Biochemist: The target is endonuclease domain-containing 1 protein-like, from Testudines.

Target sequence: MSHRTMDWLMPLGCVSLWVGLVLSEVGLFSRCYDYFYKDVEPHGFATPDTAEICQRYSNLYHFATLYDRPQRIPRWSAYTLDLPGGVQTKPRCSDLVCPQLAHPHESPDMTKEADSTLSLNERRSSQAINEDYEDTSYDRGHLNPNAFQCNVGRTATFTLTNAAPMDPCFNRVRWAKLEEALKRQLTGSCRNVGGKPYLVTGAVPKWDRNRPYNRVSVPSHIWTAVCCDHEDNNCKFSFAFIGENKEVSSLQIIPVEQLNTELSHLYKTLEPVKVFTDDWDPTACPREPPKWLAPPQRVSLL

Starting minibinder: MEFRSLEAMIRFVAAAFSSEEKEKIQEAWDSGNPEEVKRLLRDFMRENGYGFYLEILEFFFEEDLEELRRRR

The predicted pose of the binder on its target:
């Protein structure tokens, strides 16, 4: 039993050096600022071990992801709503990979794993792959959902760098229905009235020590923050959802400010989380802001 | 509490409501009438400029109903 100090030191040092080299090629959101509210990425989530990915497919940039390299899941994806002429091809589960995560000289375009020139070991060492989801009880839960995108942008959502393991009951019953409700609400109340919806969906990493191999984190929570940007302040709004990633879970709707506080705690961040750069009041559209709005507790209306 | 998700929605939007509107929702809530709570919420949300949450209201109401069915 001569050894344990080596185990404790290696991961941090090696990963930090390698991440620094990769960020010079992959870690630029500069081509993706249009997917961020006010051209500012979500604040507080990055660490030395995360990678910034401007998700590119077929020579177009489609959305942004902050990827957790050690956990092999995205911390968040930032996207907008692109629905015209939705093609109803059956979604293909997660067969795209990011070559630049393995080698910074590779193409920034994502590619099918089956068509990749990278070896299996190169793919496995840099990111989650299809093998990591096979024979598990978890779905490939995409943070930027294909239903919110169309054409080439829809295909781009199938990258495994946009996926996290999700409980299938939570994903297929609760989260999928929320996504459908969000799509209808944002189409009607934001896009159709001249606004632009911005969404950030994230996963809180957690290692489940009972999982074999422990290669890909099964997140503890899934969350989404939404805002509608609009020239008319009376038509601007924001809100957020958070839920536990388990079979029996209820979703909470909360103000973005409350989400920021909860995510700061859940991610154990050094700086406070701020998903959207402005202070959004969920009642900013022409109503008095609820100064007394507090974390969910017992309901008392009087 | 049987309607946790709906309760979260009520708490999220209640600041926009008048005292009279809150009292009506409270009466429906206390009498165990979730369909009336939903109807009042929908009407008052629309009247108070919260119409952009109506699809979310329907989602939360349905989620709580499915939770009740699972427990039975």
């Amino acid at each position: 039993m001569s050894h344990r100090t080596m185990d404790w030191l290696m991961p941090l040092g090696c990963v930090s050096l390698w991440v620094g080299l990769v960020l010079s090629e992959v870690g630029l959101f500069s081509r993706c600022y249009d997917y961020f509210y006010k051209d500012v990425e979500p604040h507080g989530f990055a660490t030395p071990d995360t990678a910034e990915i401007c998700q590119r497919y077929s020579n177009l940039y489609h959305f942004a992801t902050l990827y957790d390299r050690p956990q092999r899941i995205p911390r968040w994806s930032a996207y907008t709503l692109d629905l015209p002429g939705g093609v109803q091809t059956k979604p293909r589960c997660s067969d795209l990979v990011c070559p630049q995560l393995a080698h910074p000289h590779e193409s920034p375009d994502m590619t099918k794993e089956a068509d990749s020139t990278l070896s299996l070991n190169e793919r496995r060492s840099s990111q989650a792959i299809n093998e990591d989801y096979e024979d598990t009880s978890y779905d490939r839960g995409h943070l930027n959902p294909n239903a919110f995108q169309c054409n080439v942008g829809r295909t781009a959502t199938f990258t495994l760098t946009n996926a996290a393991p999700m409980d299938p009951c939570f994903n297929r019953v609760r989260w999928a229905k929320l996504e459908e409700a969000l799509k209808r609400q944002l189409t009607g109340s934001c896009r159709n009235v001249g606004g632009k919806p911005y969404l950030v969906t994230g996963a809180v990493p957690k290692w489940d020590r009972n999982r074999p191999y422990n290669r890909v984190s099964v997140p503890s929570h899934i969350w989404t923050a939404v805002c509608c940007d609009h020239e008319d302040n009376n038509c601007k709004f924001s809100f957020a959802f958070i839920g536990e990633n388990k079979e029996v879970s209820s979703l909470q709707i909360i103000p973005v400010e409350q989400l920021n506080t909860e995510l700061s705690h859940l991610y154990k961040t050094l700086e406070p989380v701020k998903v959207f750069t402005d202070d959004w009041d969920p009642t900013a559209c022409p109503r008095e802001p609820p100064k007394w709005l507090a974390p969910p507790q017992r309901v008392s209306l009087l | 509490m049987e309607f946790r998700s709906l309760e979260a929605m009520i708490r999220f939007v209640a600041a926009a409501f008048s005292s009279e509107e809150k009292e009506k929702i409270q009466e429906a809530w206390d009498s165990g009438n979730p369909e009336e709570v939903k109807r009042l919420l929908r009407d008052f949300m629309r009247e108070n400029g919260y119409g952009f949450y109506l699809e979310i209201l329907e989602f939360f109401f349905e989620e709580d109903l499915e939770e009740l069915r699972r427990r039975r």

Structural biologist: All structures and binding effects discussed here are computed predictions, not laboratory measurements.

Biochemist: Round 1 makes E7I+F12V in the binder's first helix. What happens?

Structural biologist: The pair is expected to hurt, so the start remains the running best. E7 has no stable contact, but F12 lies against target F239, I253, I254 and P255. The variant cannot be placed reliably. Valine may be too small for that hydrophobic patch, though the two edits aren't separated.

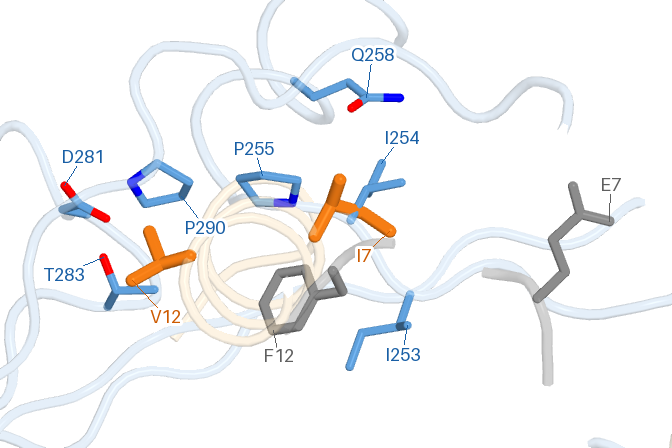
E7I+F12V overlaid on the earlier pose near target I253, I254 and P255, with old side chains gray, new ones orange and target residues blue. The close-ups each come from a single predicted structure, whose polar contacts are dashed; the text follows the consensus of the predictions, so the two can differ.

Biochemist: And I10L, in the same helix?

Structural biologist: Its predicted effect is negative, and it is dropped. I10 touches target L301, while the leucine variant has no dependable pose. The contacts don't explain why so mild a swap matters.

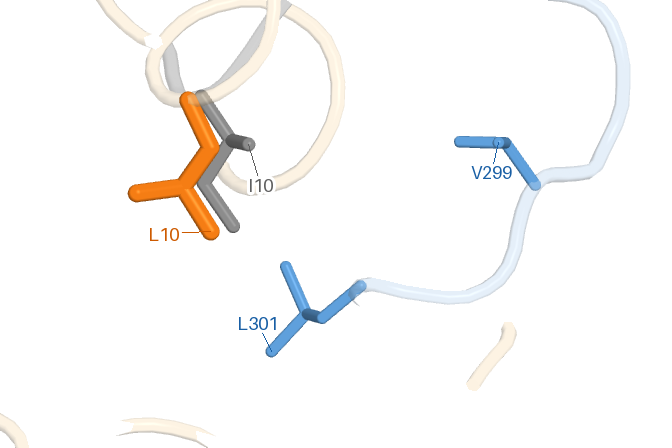
I10L beside target V299 and L301.

Biochemist: What does the nearby A8S do?

Structural biologist: It is predicted to boost binding greatly and becomes the running best. Alanine only grazes target I253, whereas serine hydrogen-bonds to that residue's backbone and rests against Q252. The added hydroxyl probably anchors the helix to this target strand, outweighing a lost backbone hydrogen bond from binder L54 to target Q185.

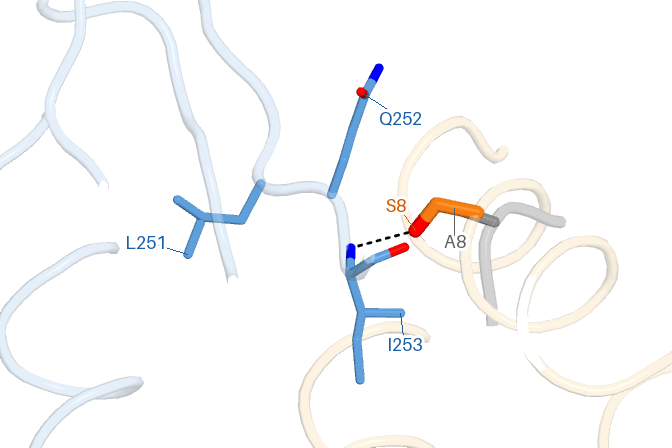
A8S with target L251, Q252 and I253.

Biochemist: Round 4 is F59D, in the fourth helix.

Structural biologist: That is predicted to destabilize the complex severely, so F59 stays. Its ring lies against target K177, L178 and L251, and with aspartate no trustworthy pose emerges. A short, charged side chain presumably suits those leucines poorly.

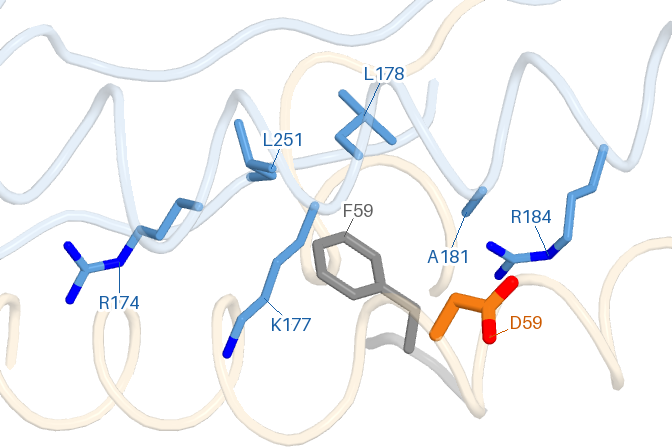
F59D overlaid on the earlier pose near target K177, L178 and L251.

Biochemist: How about F52H+F60I, along that helix?

Structural biologist: The variant is inferior by the score and is set aside. H52 retains the backbone hydrogen bond to target Q185 and the packing with S189 and F237. F60, however, reaches target F241, L251, Q252 and I253, while I60 keeps only I253. Binder F59 picks up target F241, but binder E67 loses its salt bridge to target R174. Thinner packing at position 60 is a plausible cause, though it isn't isolated.

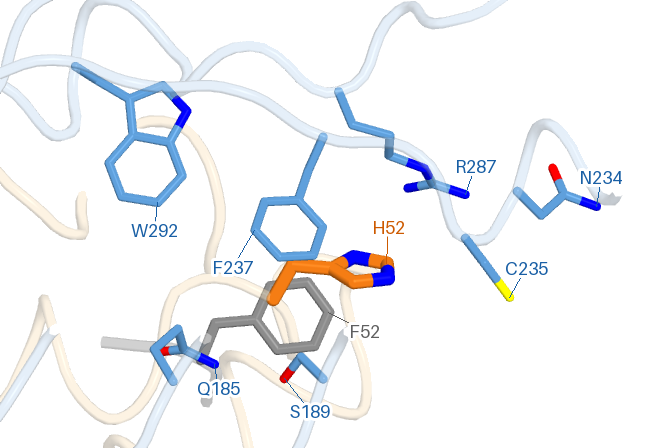
F52H near target Q185, S189 and F237.

Biochemist: What comes of M9L+G51Q in round 6?

Structural biologist: Together they are expected to help, and both carry forward. In the first helix, L9 meets target I253 as methionine does. In the fourth, Q51 gives up glycine's faint touch on target Q185. The contacts offer no clear explanation, although glutamine generally favors helices more than glycine does.

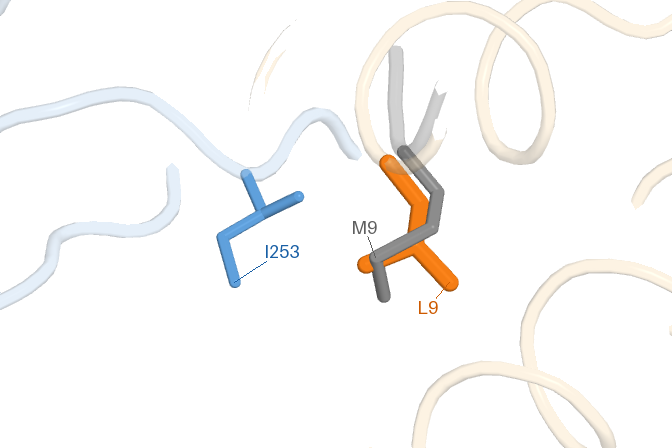
M9L next to target I253.

Biochemist: And E63Q, in the fourth helix?

Structural biologist: It is predicted to diminish binding sharply and isn't kept. E63 both packs against target R174 and forms a salt bridge with it, while the variant's placement is uncertain. Glutamine has a similar shape but no charge, suggesting that this particular design depends on the salt bridge.

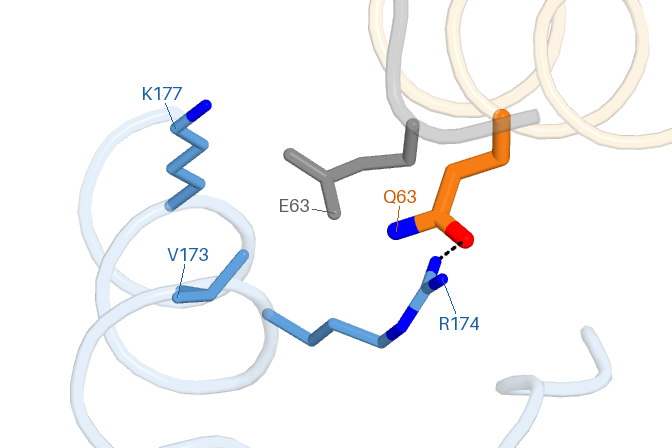
E63Q with target V173, R174 and K177.

Biochemist: Round 8 makes F52K.

Structural biologist: The predicted effect is strongly negative, so F52 stays. The backbone hydrogen bond to target Q185 survives, but packing against Q185 and S189 gives way to contact with F237. A flexible, charged lysine is probably a poor substitute for a broad nonpolar ring here.

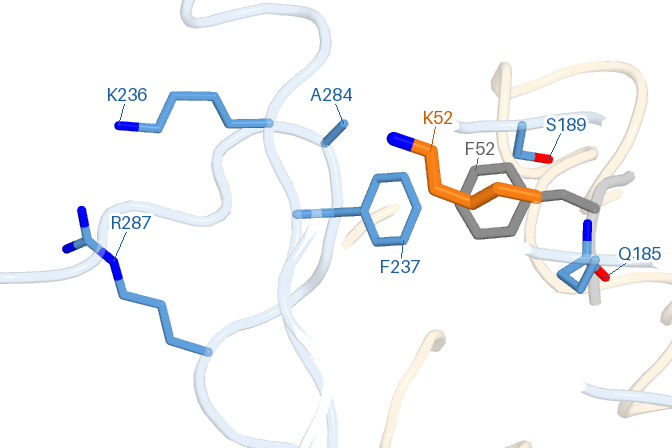
F52K among target Q185, S189 and F237.

Biochemist: What about Y53F+F59L+E67D, all in the fourth helix?

Structural biologist: This set is predicted to stabilize the complex and becomes the running best. The binder shifts, and position 53 trades target F239 and I253 for W292. L59 keeps target K177 and L178 but releases R174 and L251, while D67 preserves the salt bridge to target R174 and contact with V248. Binder F52 leaves target S189 for A181, L182 and F241. That more hydrophobic seat may contribute, but no single edit can take the credit.

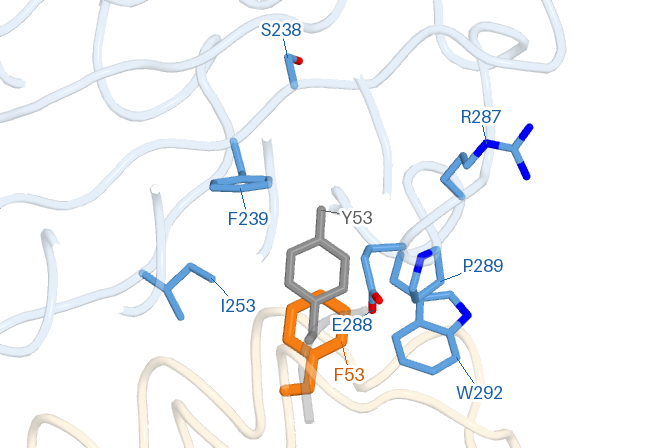
Y53F with target F239, I253 and W292.

Biochemist: Round 10 combines A16L+E63Q.

Structural biologist: The pair is superior by the score, and both are kept. The pose moves again. Position 16, in the first helix, loses its contact with target W292, and Q63 lies against target R174 as glutamate does. These contacts don't explain the gain. Unlike in round 7, though, E63 has no salt bridge to lose, which may be why glutamine is now tolerated.

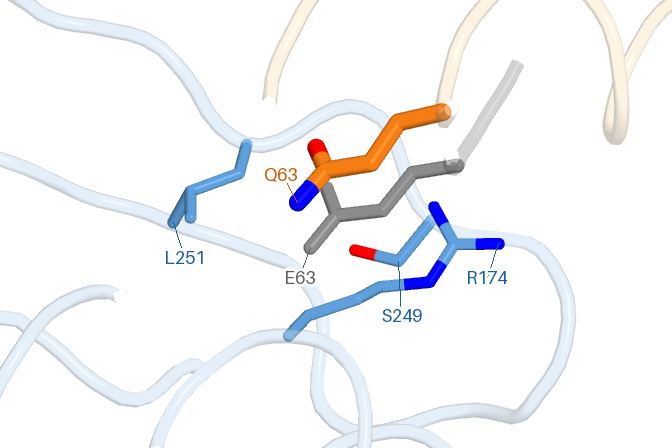
E63Q near target R174, S249 and L251.

Biochemist: How does I10V+L16K+E23R+E55P fare?

Structural biologist: It is predicted to boost binding, giving a new running best. As the binder repositions, K16 forms a salt bridge with target D281 and touches T283, where leucine has no lasting partner. In the fourth helix, P55 exchanges glutamate's salt bridge to target R184 for packing against Q185. Position 10 and the second helix's position 23 lack stable contacts before and after.

Binder F12 also gains target P282, and binder F52 swaps target A181, L182 and F241 for L186 and a backbone hydrogen bond to Q185. The new charge pair may help, but its share can't be separated.

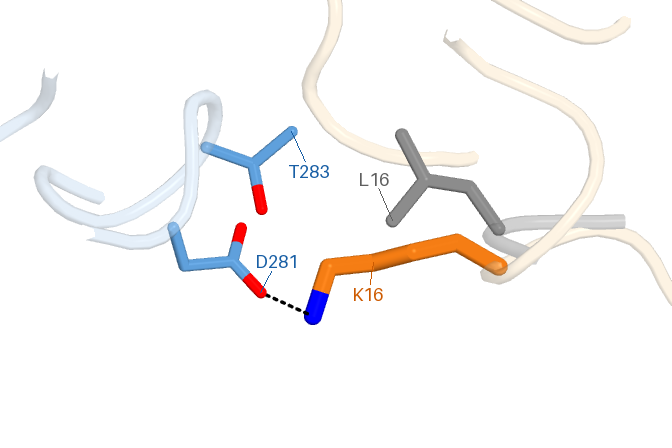
L16K with target D281 and T283, the old binder overlaid on the new pose.

Biochemist: And F53M+I56L+Q63H, in the fourth helix?

Structural biologist: These are expected to hurt badly and are discarded. F53 now sits against target F239, I253 and P282, whereas M53 merely brushes Q185 and I253. L56 keeps target F241. H63 keeps target R174 and adds L251, but loses the hydrogen bond to V173's backbone.

The binder shifts, gaining contacts with target A284, S250 and E247, while its F52 loses target L186 and the bond to Q185. Poorer anchoring at positions 52 and 53 may outweigh those gains.

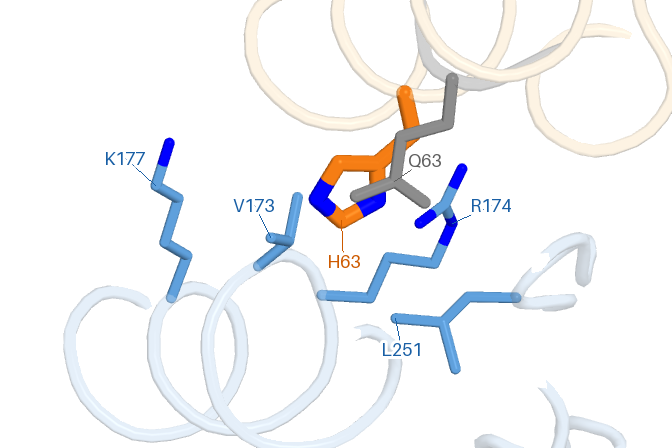
Q63H beside target V173, R174 and L251.

Biochemist: Round 13 is S18T+S19M+R46K.

Structural biologist: The predicted effect is about neutral, and the running best stands. These positions lie in a loop, the second helix and the third helix, respectively. None engages the target steadily before or after, which probably accounts for the result.

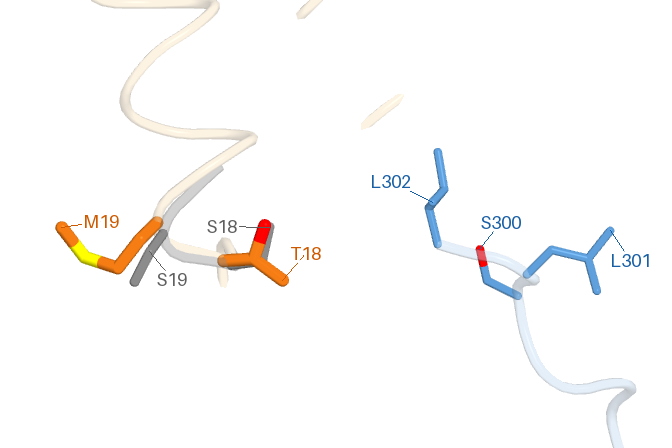
S18T+S19M with target S300, L301 and L302.

Biochemist: What does F12L+L59V+D67L do?

Structural biologist: Predicted binding is roughly unchanged, and the edits aren't adopted. L12 loses target F239 but holds the rest of its patch. V59 gives up packing against target K177 and L178, only skimming K177 and A181. L67 replaces the salt bridge to target R174 with packing against R174, V248 and S250.

Meanwhile, binder E66 takes over that salt bridge, binder Q63 moves its hydrogen bond from target V173's backbone to R174's, and binder S8 adds packing with target I253. Gains and losses may cancel.

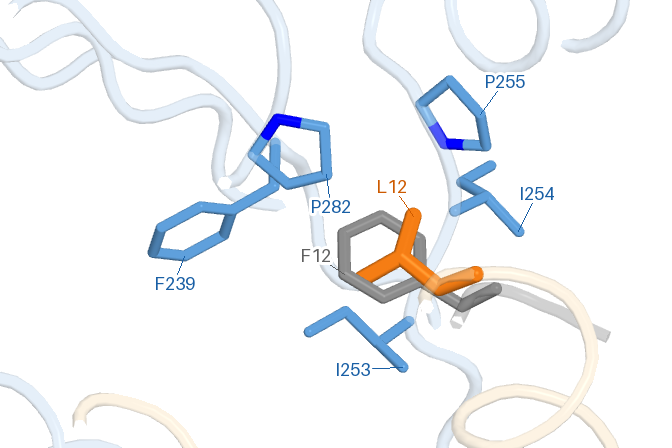
F12L with target F239, I253, I254, P255 and P282.

Biochemist: And R4F+Y50H?

Structural biologist: That pair is far inferior by the score and is dropped. In the first helix, R4 hardly reaches target S250, while F4 lies against R174 and L251. In the fourth, H50 loses tyrosine's packing with target P282 and T283.

The pose changes, bringing binder E2 and F3 onto the target. However, binder S5 loses its hydrogen bond to target L251's backbone, and binder F52 loses packing with target Q185 and L186. The new contacts seem to come at the expense of more useful ones, though either edit could be responsible.

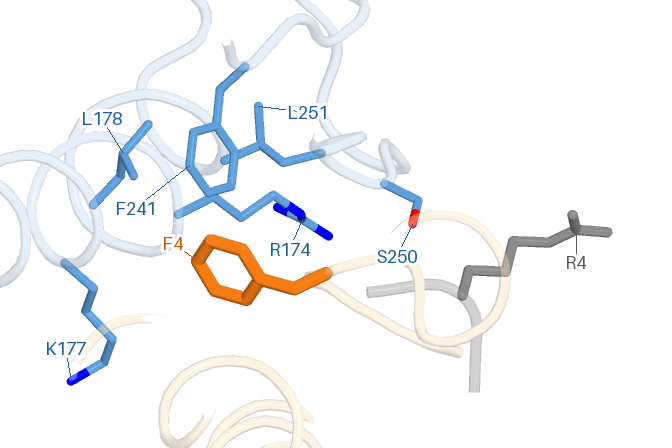
R4F near target R174, S250 and L251, the old binder overlaid on the new pose.

Biochemist: Which design is best overall?

Structural biologist: The one from round 11, which has a confidently predicted interface and is far superior to the start by the score. It carries A8S+M9L+I10V+A16K+E23R+G51Q+Y53F+E55P+F59L+E63Q+E67D.

Final sequence: MEFRSLESLVRFVAAKFSSEEKRKIQEAWDSGNPEEVKRLLRDFMRENGYQFFLPILELFFEQDLEDLRRRR

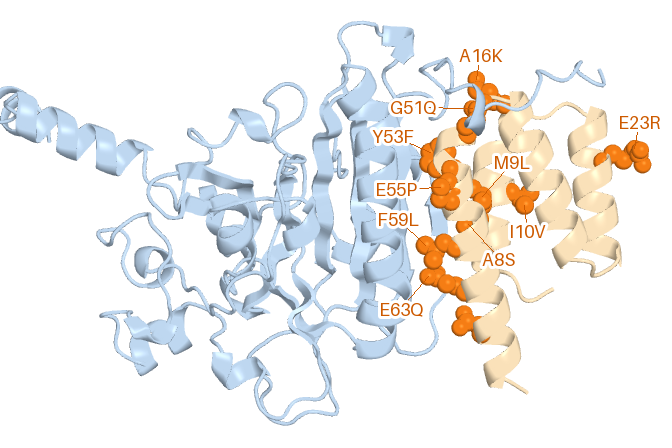
The final complex, with the target pale blue, the binder pale orange and side chains that differ from the start as orange spheres.

Biochemist: So what does this target want from a binder?

Structural biologist: The predictions favor two helices covering the hydrophobic strand surface around target F239, F241 and I253. On the binder, that means aromatic rings at 12, 52, 53 and 60, supported by Y50 and aliphatic side chains at 9, 56 and 59.

They also favor polar anchors around that core. The clearest is serine at 8, bonding to the backbone of target I253. Binder S5 and Q63 likewise bond to the target's backbone, while binder K16 and D67 complement the charges of target D281 and R174.

The predictions argue against lysine at 52, aspartate at 59, and neutralizing E63 while it holds a salt bridge. Less certainly, since the edits come in groups, they disfavor valine at 12, histidine at 50 and losing the rings at 53 or 60. Because the pose can move, each edit is best judged against the contacts of the design that receives it.